Interviewer: What surface does the antibody cover on this target, a YbjQ family protein from a Tissierellia bacterium?

The target sequence is MITKNPYDPATVEHVEMIFESYIVSSSIASDMAVLLKSFKETKLSEYEDLVQHAFTRLESQLRLIIEVRGLDAIYNAEYTVTPLFSGAILISFTGDGCRNK

The starting antibody Fv is VH: DVQLQESGPSLVKPSQTLSLTCSVTGDSITSGSWSWIRKFPGNRLEYMGYVNKNGNPYYNPSLKSRISITRDTSKNQYYLDLNSVTTEDTATYYCANLRLSYWGQGTLVTVSA VL: DIVLTQSPATLSVTPGNSVSLSCRASQSIIKFLHWYQQKSHESPRLLIKAASTRNSGIPSRFSGSGSGTDFTLSINSVETEDFGMYFCQQSAYWPITFGGGTKLEIK

Structure prediction before any mutation:
């Protein structure tokens, strides 16, 4: 379980803070002429697909962390998307990895 | 003690689906997470994916839309389906728990016309 | 994907001598590095988990060390049953990946 809710220290033990980040980029976004045209139509759906792939990678990574590090859940989950230069984006996650008592 | 055993065909034709079964004894399949791994000729190992204790699969991106991992909790079995195989999919296939502390004995699958 | 590079590819040793096997990760995997032995016609056997923790039933002549990107499996006083393939595996980042292996053979 990954949740934005806080954990209850009476029922769970905090094990570690989890921080994960990915930078993803599209070669489309690195071209000024392509960038100007992408606001018109289907190029925006390509950016949406890029973002969705990045979150899928993040979810798979967070699930692996839970499975192999002996956690039961991640609480206080926060996701952040940060624009970078040249059409790259930074996707960040922070949360509290916890084990049931 | 947990034991895993692979079963399925040893020969598959190109473009077909490779289907394998892992039978788990000594523990309920719903209490753990379960993996498929393959070893190519030349000793290269690839982690193909796993199914978690809730039945959700997680796949190696290198196999993308070709792979499916499912389970049948009433038979205490989980399955690998690999679509559209080529000769490059010839390997020994292993089932194992997620932490790779228990392994099946492996089954060689040859993809050949 | 995390690339694990094992060296040497082959290591020849006389029984009774000690050896060290190297595994290097393409980026830090903290301590989430595991070592396996695979003998001919057998399944892989977990030796060391989390860089340095011996799995249950593994003889004390096997030990692991390292963190970050550089990891070592040490076999003190190699025995004849120790010959075979050795693989490292990381679980820090999805997808899980393996090293290319080191063959330990009799000199």
């Amino acid at each position: 379980m990954i949740t934005k809710n806080p954990y209850d220290p009476a029922t769970v033990e905090h094990v570690e803070m989890i921080f994960e980040s990915y930078i993803v980029s599209s070669s489309i976004a690195s071209d000024m002429a392509v960038l100007l045209k992408s606001f018109k139509e289907t190029k925006l759906s390509e950016y949406e697909d890029l973002v969705q792939h990045a979150f899928t990678r993040l979810e798979s990574q967070l699930r692996l962390i839970i499975e192999v590090r002996g956690l039961d859940a991640i609480y206080n989950a926060e996701y952040t998307v940060t624009p970078l230069f040249s059409g790259a984006i930074l996707i960040s996650f922070t949360g509290d990895g916890c084990r049931n008592k | 003690d947990v034991q895993l055993q692979e079963s399925g065909p040893s020969l598959v034709k190109p473009s077909q689906t490779l289907s394998l079964t892992c039978s788990v004894t000594g523990d309920s399949i719903t209490s753990g997470s379960w993996s498929w791994i393959r070893k190519f000729p030349g000793n290269r190992l690839e982690y193909m994916g796993y199914v978690n204790k809730n039945g959700n699969p997680y796949y190696n991106p290198s196999l993308k839309s070709r792979i499916s991992i499912t389970r049948d909790t009433s038979k205490n079995q989980y399955y690998l389906d690999l679509n559209s195989v080529t000769t490059e999919d010839t390997a020994t296939y292993y089932c194992a728990n997620l932490r790779l502390s228990y392994w099946g004995q492996g089954t060689l699958v040859t993809v050949s016309a | 994907d995390i690339v694990l590079t094992q060296s040497p590819a082959t290591l020849s040793v006389t029984p009774g001598n000690s050896v060290s096997l190297s595994c290097r990760a393409s980026q830090s995997i903290i301590k989430f590095l595991h070592w396996y032995q695979q003998k001919s016609h057998e399944s892989p056997r977990l030796l060391i988990k989390a860089a340095s923790t011996r799995n249950s039933g593994i003889p004390s002549r096997f030990s692991g060390s390292g963190s970050g990107t550089d990891f070592t499996l040490s076999i003190n006083s190699v025995e004849t049953e120790d010959f075979g393939m050795y693989f490292c595996q990381q679980s820090a980042y999805w997808p899980i990946t393996f090293g290319g292996g080191t063959k330990l053979e009799i000199k």

Designer: Mainly one helix, where hydrophobic Leu64 and Val68 lie among Ser60, Gln61, Arg63 and Glu67, with Arg69 in the following loop. Numbering is sequential along each chain, and residues without a heavy-chain or light-chain label are the target's. Structures and outcomes alike come from computed predictions of the interface, with nothing measured in a lab.

Interviewer: What does tyrosine in place of light-chain Phe32, in CDR-L1, do?

Designer: It ranks about the same, so the parent sequence stays. The ring still lies against Arg69 and adds packing and a hydrogen bond with Glu16. The pose shifts, however, rearranging the bonds to Glu67 and separating heavy-chain Tyr58 from Arg63, so gains and losses may cancel.

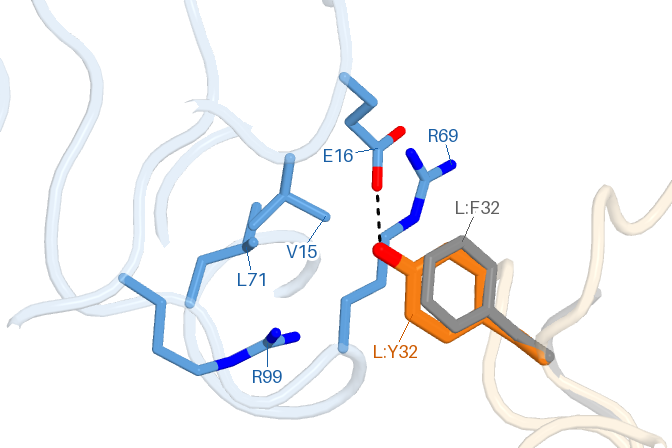
Tyrosine (orange) in place of light-chain Phe32 (gray), with target Glu16 and Arg69 (blue) and the old binder overlaid on the new pose. Dashes in these pictures mark polar contacts in a single prediction; the description keeps to bonds found in a majority of the models.

Interviewer: And proline in place of heavy-chain Leu98, in CDR-H3, with methionine in place of light-chain Phe32?

Designer: That candidate ranks far lower. The original side chains rest against Glu67 and Arg69, respectively, and the variant cannot be placed reliably. Proline may distort its loop, but either mutation could be responsible.

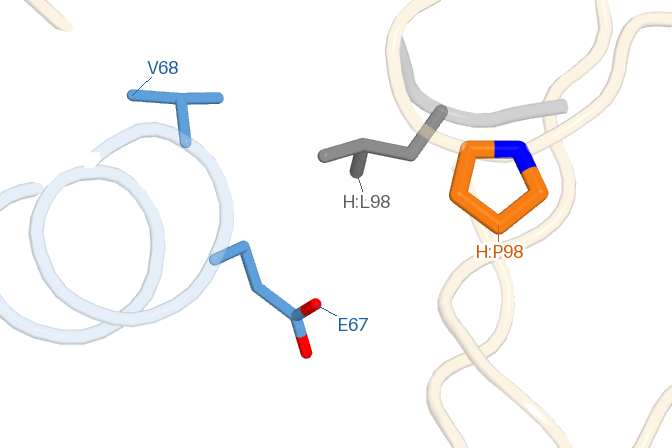
Proline in place of heavy-chain Leu98, overlaid on the earlier pose beside Glu67 and Val68.

Interviewer: What about asparagine in place of light-chain Ser91, in CDR-L3?

Designer: It ranks higher and becomes the parent sequence. Both residues touch Val68, but heavy-chain Tyr58 now also meets Ser60, and light-chain Trp94 settles against Gln61. The slightly larger polar side chain may seat the helix more snugly.

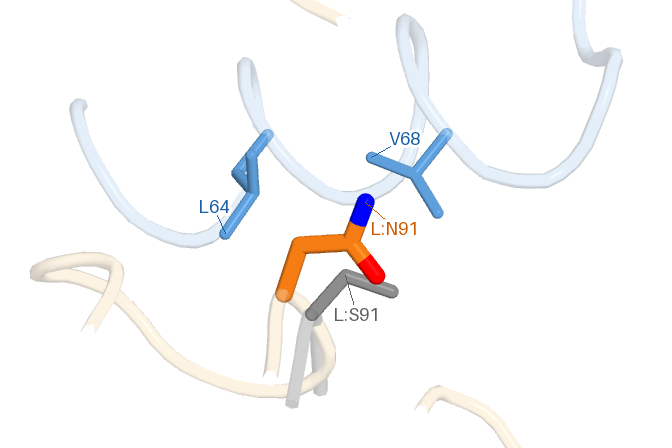
Asparagine in place of light-chain Ser91, with Leu64 and Val68.

Interviewer: Arginine in place of heavy-chain Ser33, in CDR-H1, and phenylalanine in place of heavy-chain Tyr58, in CDR-H2?

Designer: The pair is predicted to bind far worse. The serine hydrogen-bonds to Glu67, while the tyrosine bonds to Arg63 and lies along Glu59 and Ser60. No dependable pose emerges, so lost hydroxyls and arginine's bulk both remain possible causes.

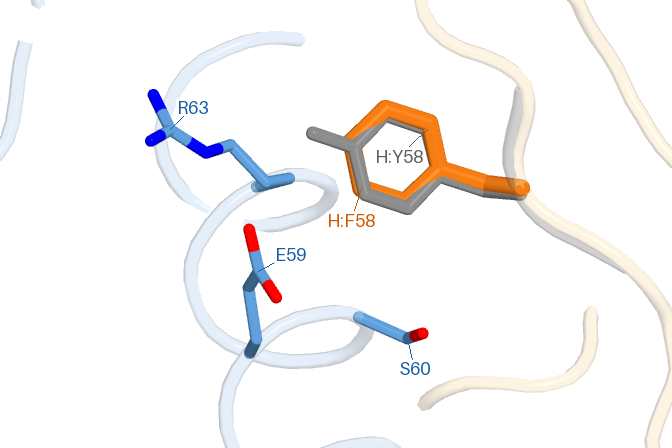
Phenylalanine in place of heavy-chain Tyr58, overlaid on the earlier pose beside Glu59, Ser60 and Arg63.

Interviewer: How about leucine in place of heavy-chain Arg99, in CDR-H3, with tyrosine in place of light-chain Asn91?

Designer: This ranks lower. Both positions still touch Val68, but leucine cannot reproduce arginine's hydrogen bonds to the backbone of Glu67 and Val68. Light-chain Trp94 also loses its packing against Gln61. The missing bonds plausibly matter, though the tyrosine may contribute.

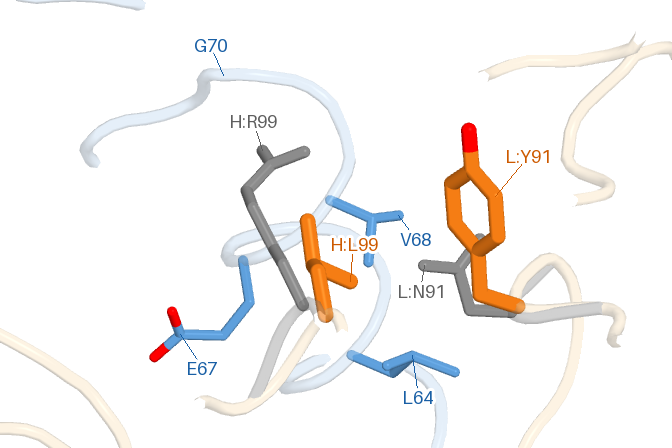
Leucine in place of heavy-chain Arg99 and tyrosine in place of light-chain Asn91, with Glu67 and Val68.

Interviewer: Tyrosine in place of both heavy-chain Asn52, in CDR-H2, and heavy-chain Arg99?

Designer: The candidate ranks far lower. The asparagine only grazes Glu67, whereas the arginine holds the helix end, where exposed carbonyls suit a positive hydrogen-bond donor. Losing that may hurt, but the pose is uncertain and the two effects cannot be separated.

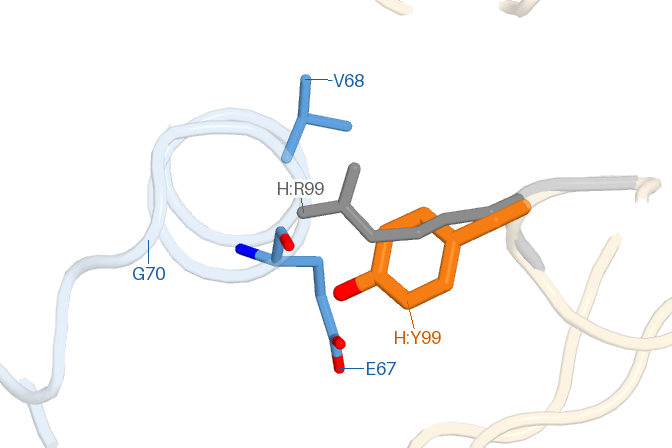
Tyrosine in place of heavy-chain Arg99, overlaid on the earlier pose beside Glu67 and Val68.

Interviewer: What happens with methionine in place of heavy-chain Leu98 and serine back in place of light-chain Asn91?

Designer: The ranking hardly moves, and neither is kept. Methionine touches Glu67 and serine touches Val68, like their predecessors. Heavy-chain Tyr58 leaves Ser60 and heavy-chain Arg99 loses its backbone bonds, so the contacts don't explain the unchanged result.

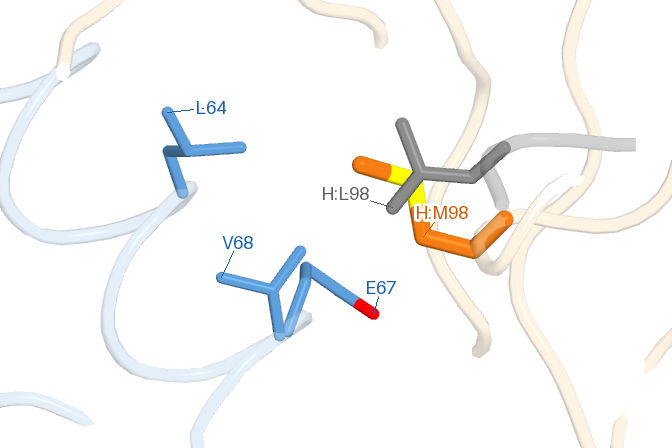
Methionine in place of heavy-chain Leu98, with Leu64, Glu67 and Val68.

Interviewer: And asparagine in place of light-chain Ala92, in CDR-L3?

Designer: It is predicted to bind worse. The backbone hydrogen bond to Gln61 remains, a bond to Arg69 appears, and light-chain Asp1 gains a salt bridge with Arg57. These gains don't account for the drop, although exposed polar contacts often barely repay the cost of shedding water.

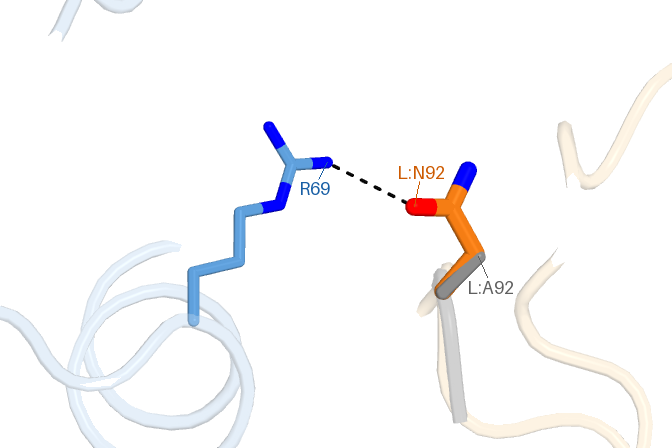
Asparagine in place of light-chain Ala92, with Arg69.

Interviewer: Arginine in place of both heavy-chain Tyr50, in CDR-H2, and light-chain Asn91?

Designer: Together they rank far lower. In the parent sequence, the tyrosine brushes Arg63, Leu64 and Glu67, and the asparagine meets Val68. The variant has no trustworthy placement, perhaps because two long, charged side chains fit poorly around the hydrophobic patch.

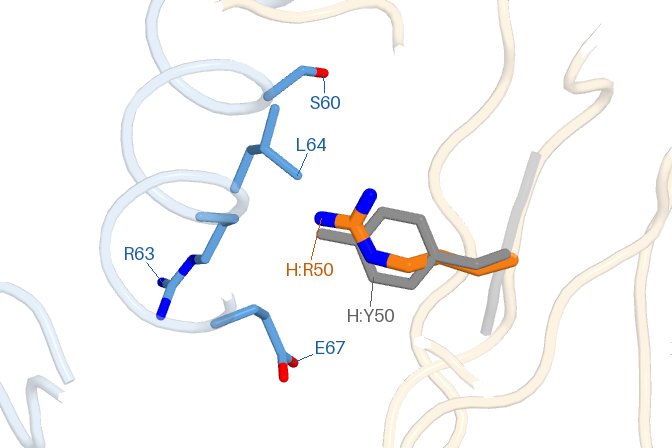
Arginine in place of heavy-chain Tyr50, overlaid on the earlier pose beside Arg63, Leu64 and Glu67.

Interviewer: How does threonine in place of heavy-chain Ser33 fare?

Designer: About level, so serine stays. Threonine keeps a hydroxyl and the hydrogen bond to Glu67, adding some packing there, while light-chain Trp94 loses packing against Gln61. An extra methyl group seems tolerable.

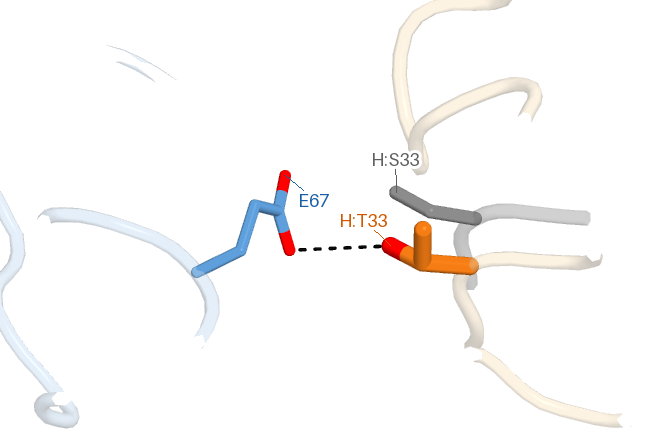
Threonine in place of heavy-chain Ser33, with Glu67.

Interviewer: Aspartate in place of heavy-chain Leu98, with isoleucine in place of light-chain Phe32?

Designer: That ranks lower. The antibody adopts a different pose: aspartate forms a salt bridge with Arg57 and a hydrogen bond with Ser60, instead of resting on Glu67. Isoleucine meets Gln61, whereas phenylalanine covers Val68 and Arg69. An acid may be unwelcome beside Glu67, though this pair cannot establish that.

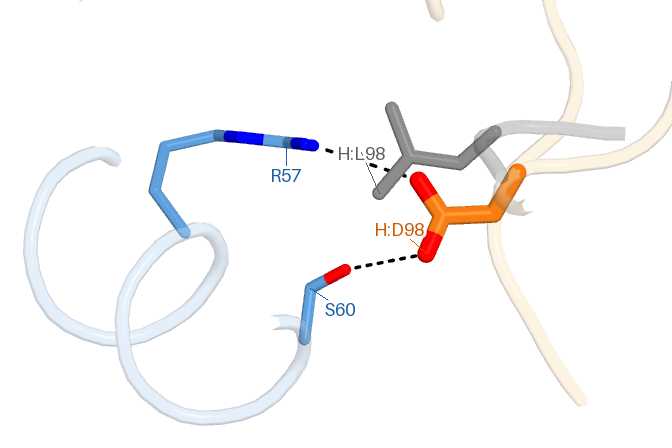
Aspartate in place of heavy-chain Leu98, with Arg57 and Ser60 and the old binder overlaid on the new pose.

Interviewer: What about tyrosine in place of heavy-chain Ser33?

Designer: Predicted binding is far worse. The ring presses against Glu67, but the hydrogen bond is gone. Since serine and threonine both make it, this position probably needs its hydroxyl close to the backbone.

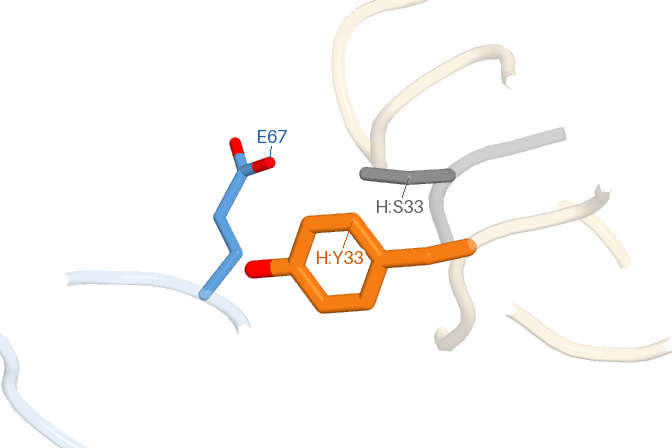
Tyrosine in place of heavy-chain Ser33, with Glu67.

Interviewer: And glycine in place of heavy-chain Tyr50?

Designer: It ranks far lower. The tyrosine only skims Arg63, Leu64 and Glu67, yet without it no convincing pose forms. Such light contacts don't explain the loss; the ring may brace neighboring antibody side chains.

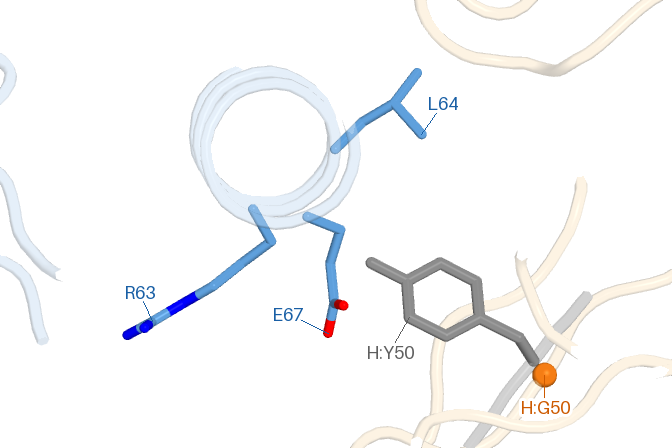
Glycine in place of heavy-chain Tyr50, overlaid on the earlier pose beside Arg63, Leu64 and Glu67.

Interviewer: Arginine in place of heavy-chain Leu98?

Designer: This candidate is predicted to bind far worse. Leucine lies against Glu67, so a salt bridge might seem available, but the complex becomes too uncertain to read. With methionine tolerated, and the proline and aspartate candidates ranking lower, the site appears to prefer a flexible nonpolar side chain.

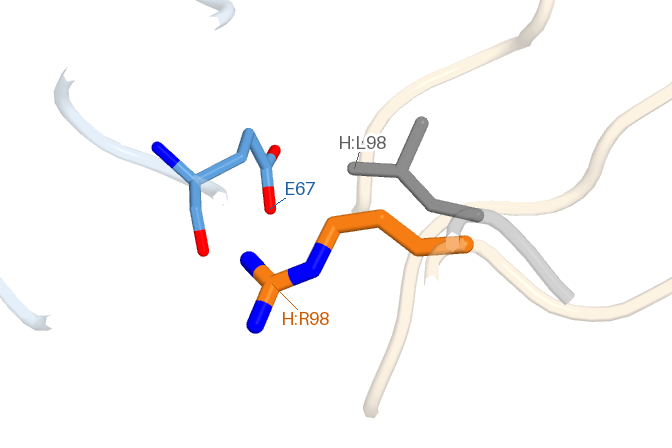
Arginine in place of heavy-chain Leu98, overlaid on the earlier pose beside Glu67.

Interviewer: How about glutamine in place of heavy-chain Gly32, in CDR-H1, with tyrosine in place of light-chain Phe32?

Designer: The pair ranks higher, and both enter the parent sequence. Neither glycine nor glutamine touches the target steadily. Tyrosine keeps the Arg69 contact but not Val68, and light-chain Trp94 loses packing against Gln61, so the contacts leave the gain unexplained. Glutamine might steady its loop, but tyrosine's earlier neutral result comes from a different parent sequence, so neither earns sole credit.

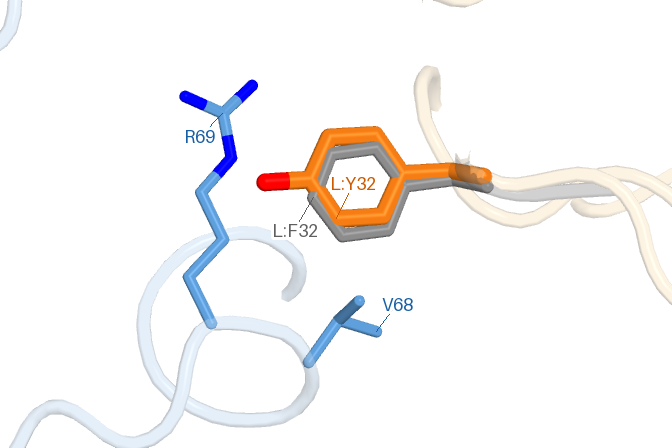
Tyrosine in place of light-chain Phe32, with Val68 and Arg69.

Interviewer: Proline in place of light-chain Tyr32, and tryptophan in place of light-chain Tyr93, in CDR-L3?

Designer: They rank lower. Tryptophan lies against Gln61, where its predecessor only brushes Glu20, Gln61 and Leu64, but proline makes no lasting target contact. Losing the ring against Arg69 may outweigh the new packing.

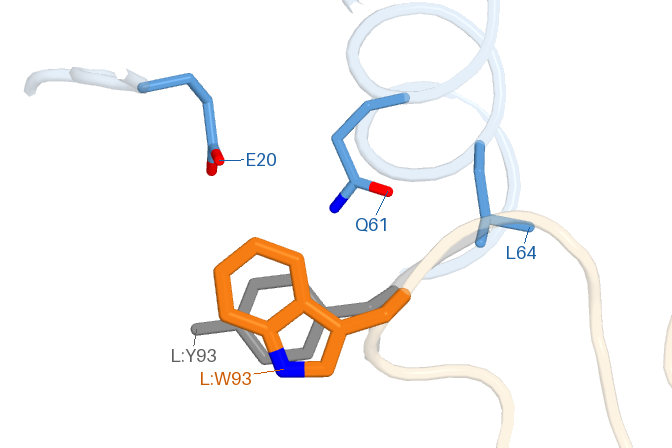
Tryptophan in place of light-chain Tyr93, with Glu20, Gln61 and Leu64.

Interviewer: What does tryptophan in place of light-chain Ala92 do?

Designer: The rank is essentially unchanged, so alanine stays. Tryptophan keeps the backbone bond to Gln61 and adds packing and a backbone bond with Arg69, while light-chain Trp94 regains its Gln61 packing. There seems to be room for bulk, without a clear benefit.

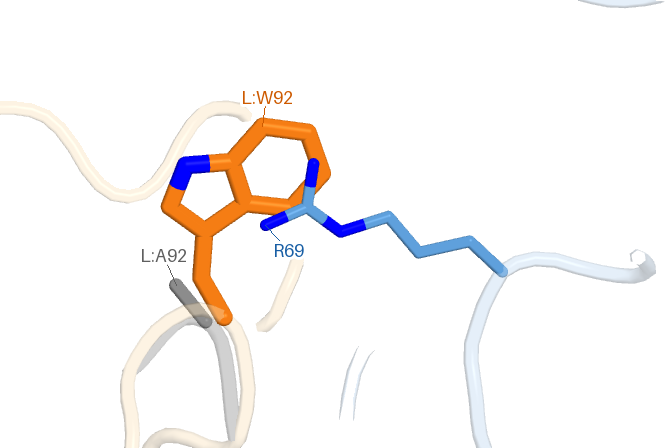
Tryptophan in place of light-chain Ala92, with Arg69.

Interviewer: And tryptophan in place of light-chain Ala92 with glutamate in place of light-chain Tyr93?

Designer: That ranks far lower. The pose shifts: tryptophan holds Arg69 but loses the Gln61 bond, and glutamate scarcely reaches Val68. Glu67 trades its bonds with heavy-chain Ser33 and Arg99 for bonds with heavy-chain Tyr50 and Asn52. Because tryptophan alone is neutral, glutamate is implicated, at least in this pairing, possibly through repulsion from Glu20.

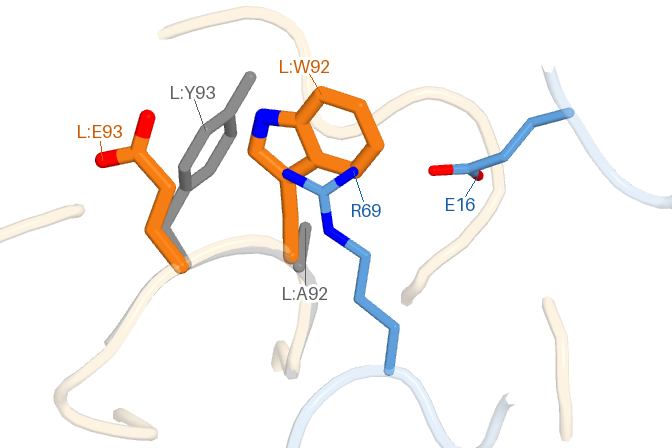
Tryptophan and glutamate in place of light-chain Ala92 and Tyr93, with Glu16 and Arg69 and the old binder overlaid on the new pose.

Interviewer: Which design ranks highest overall?

Designer: The one with asparagine in place of light-chain Ser91, tyrosine in place of light-chain Phe32 and glutamine in place of heavy-chain Gly32. It is predicted to bind far better than the start, with moderate confidence in its modelled interface.

Its sequence is VH: DVQLQESGPSLVKPSQTLSLTCSVTGDSITSQSWSWIRKFPGNRLEYMGYVNKNGNPYYNPSLKSRISITRDTSKNQYYLDLNSVTTEDTATYYCANLRLSYWGQGTLVTVSA VL: DIVLTQSPATLSVTPGNSVSLSCRASQSIIKYLHWYQQKSHESPRLLIKAASTRNSGIPSRFSGSGSGTDFTLSINSVETEDFGMYFCQQNAYWPITFGGGTKLEIK

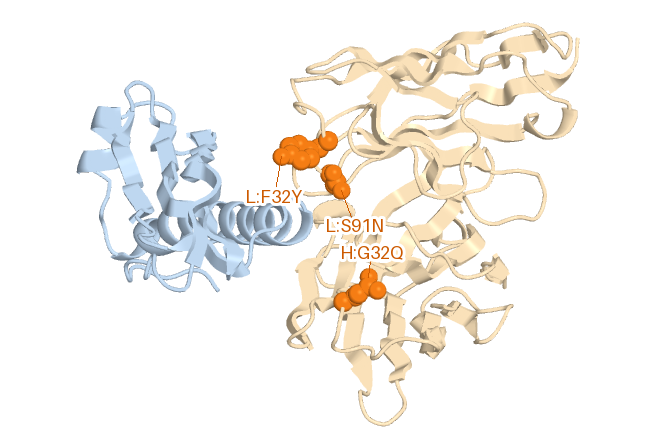
The final complex, with the target pale blue, the binder pale orange and side chains that differ from the start as orange spheres.

Interviewer: So what does this target want from a binder?

Designer: Around Glu67, the predictions favor a small hydroxyl side chain at heavy-chain 33, leucine or possibly methionine at heavy-chain 98, and the ring of heavy-chain Tyr50. They also favor keeping heavy-chain Tyr58 at Ser60 and Arg63, and heavy-chain Arg99 at the helix end, though that evidence comes from paired mutations.

Light-chain Trp94 and Ile96, never varied here, cover Leu64, while light-chain Ala92 and Trp94 make backbone bonds with Gln61. Asparagine is favored at light-chain 91 beside Val68, as is an aromatic ring at light-chain 32 against Arg69.

The predictions disfavor bulk at heavy-chain 33, charge or proline at heavy-chain 98, removing the ring at heavy-chain 50, asparagine at light-chain 92 and glutamate at light-chain 93. Extra contacts alone do not reliably raise a candidate's rank; the gains come from changes that preserve the existing hold on the helix.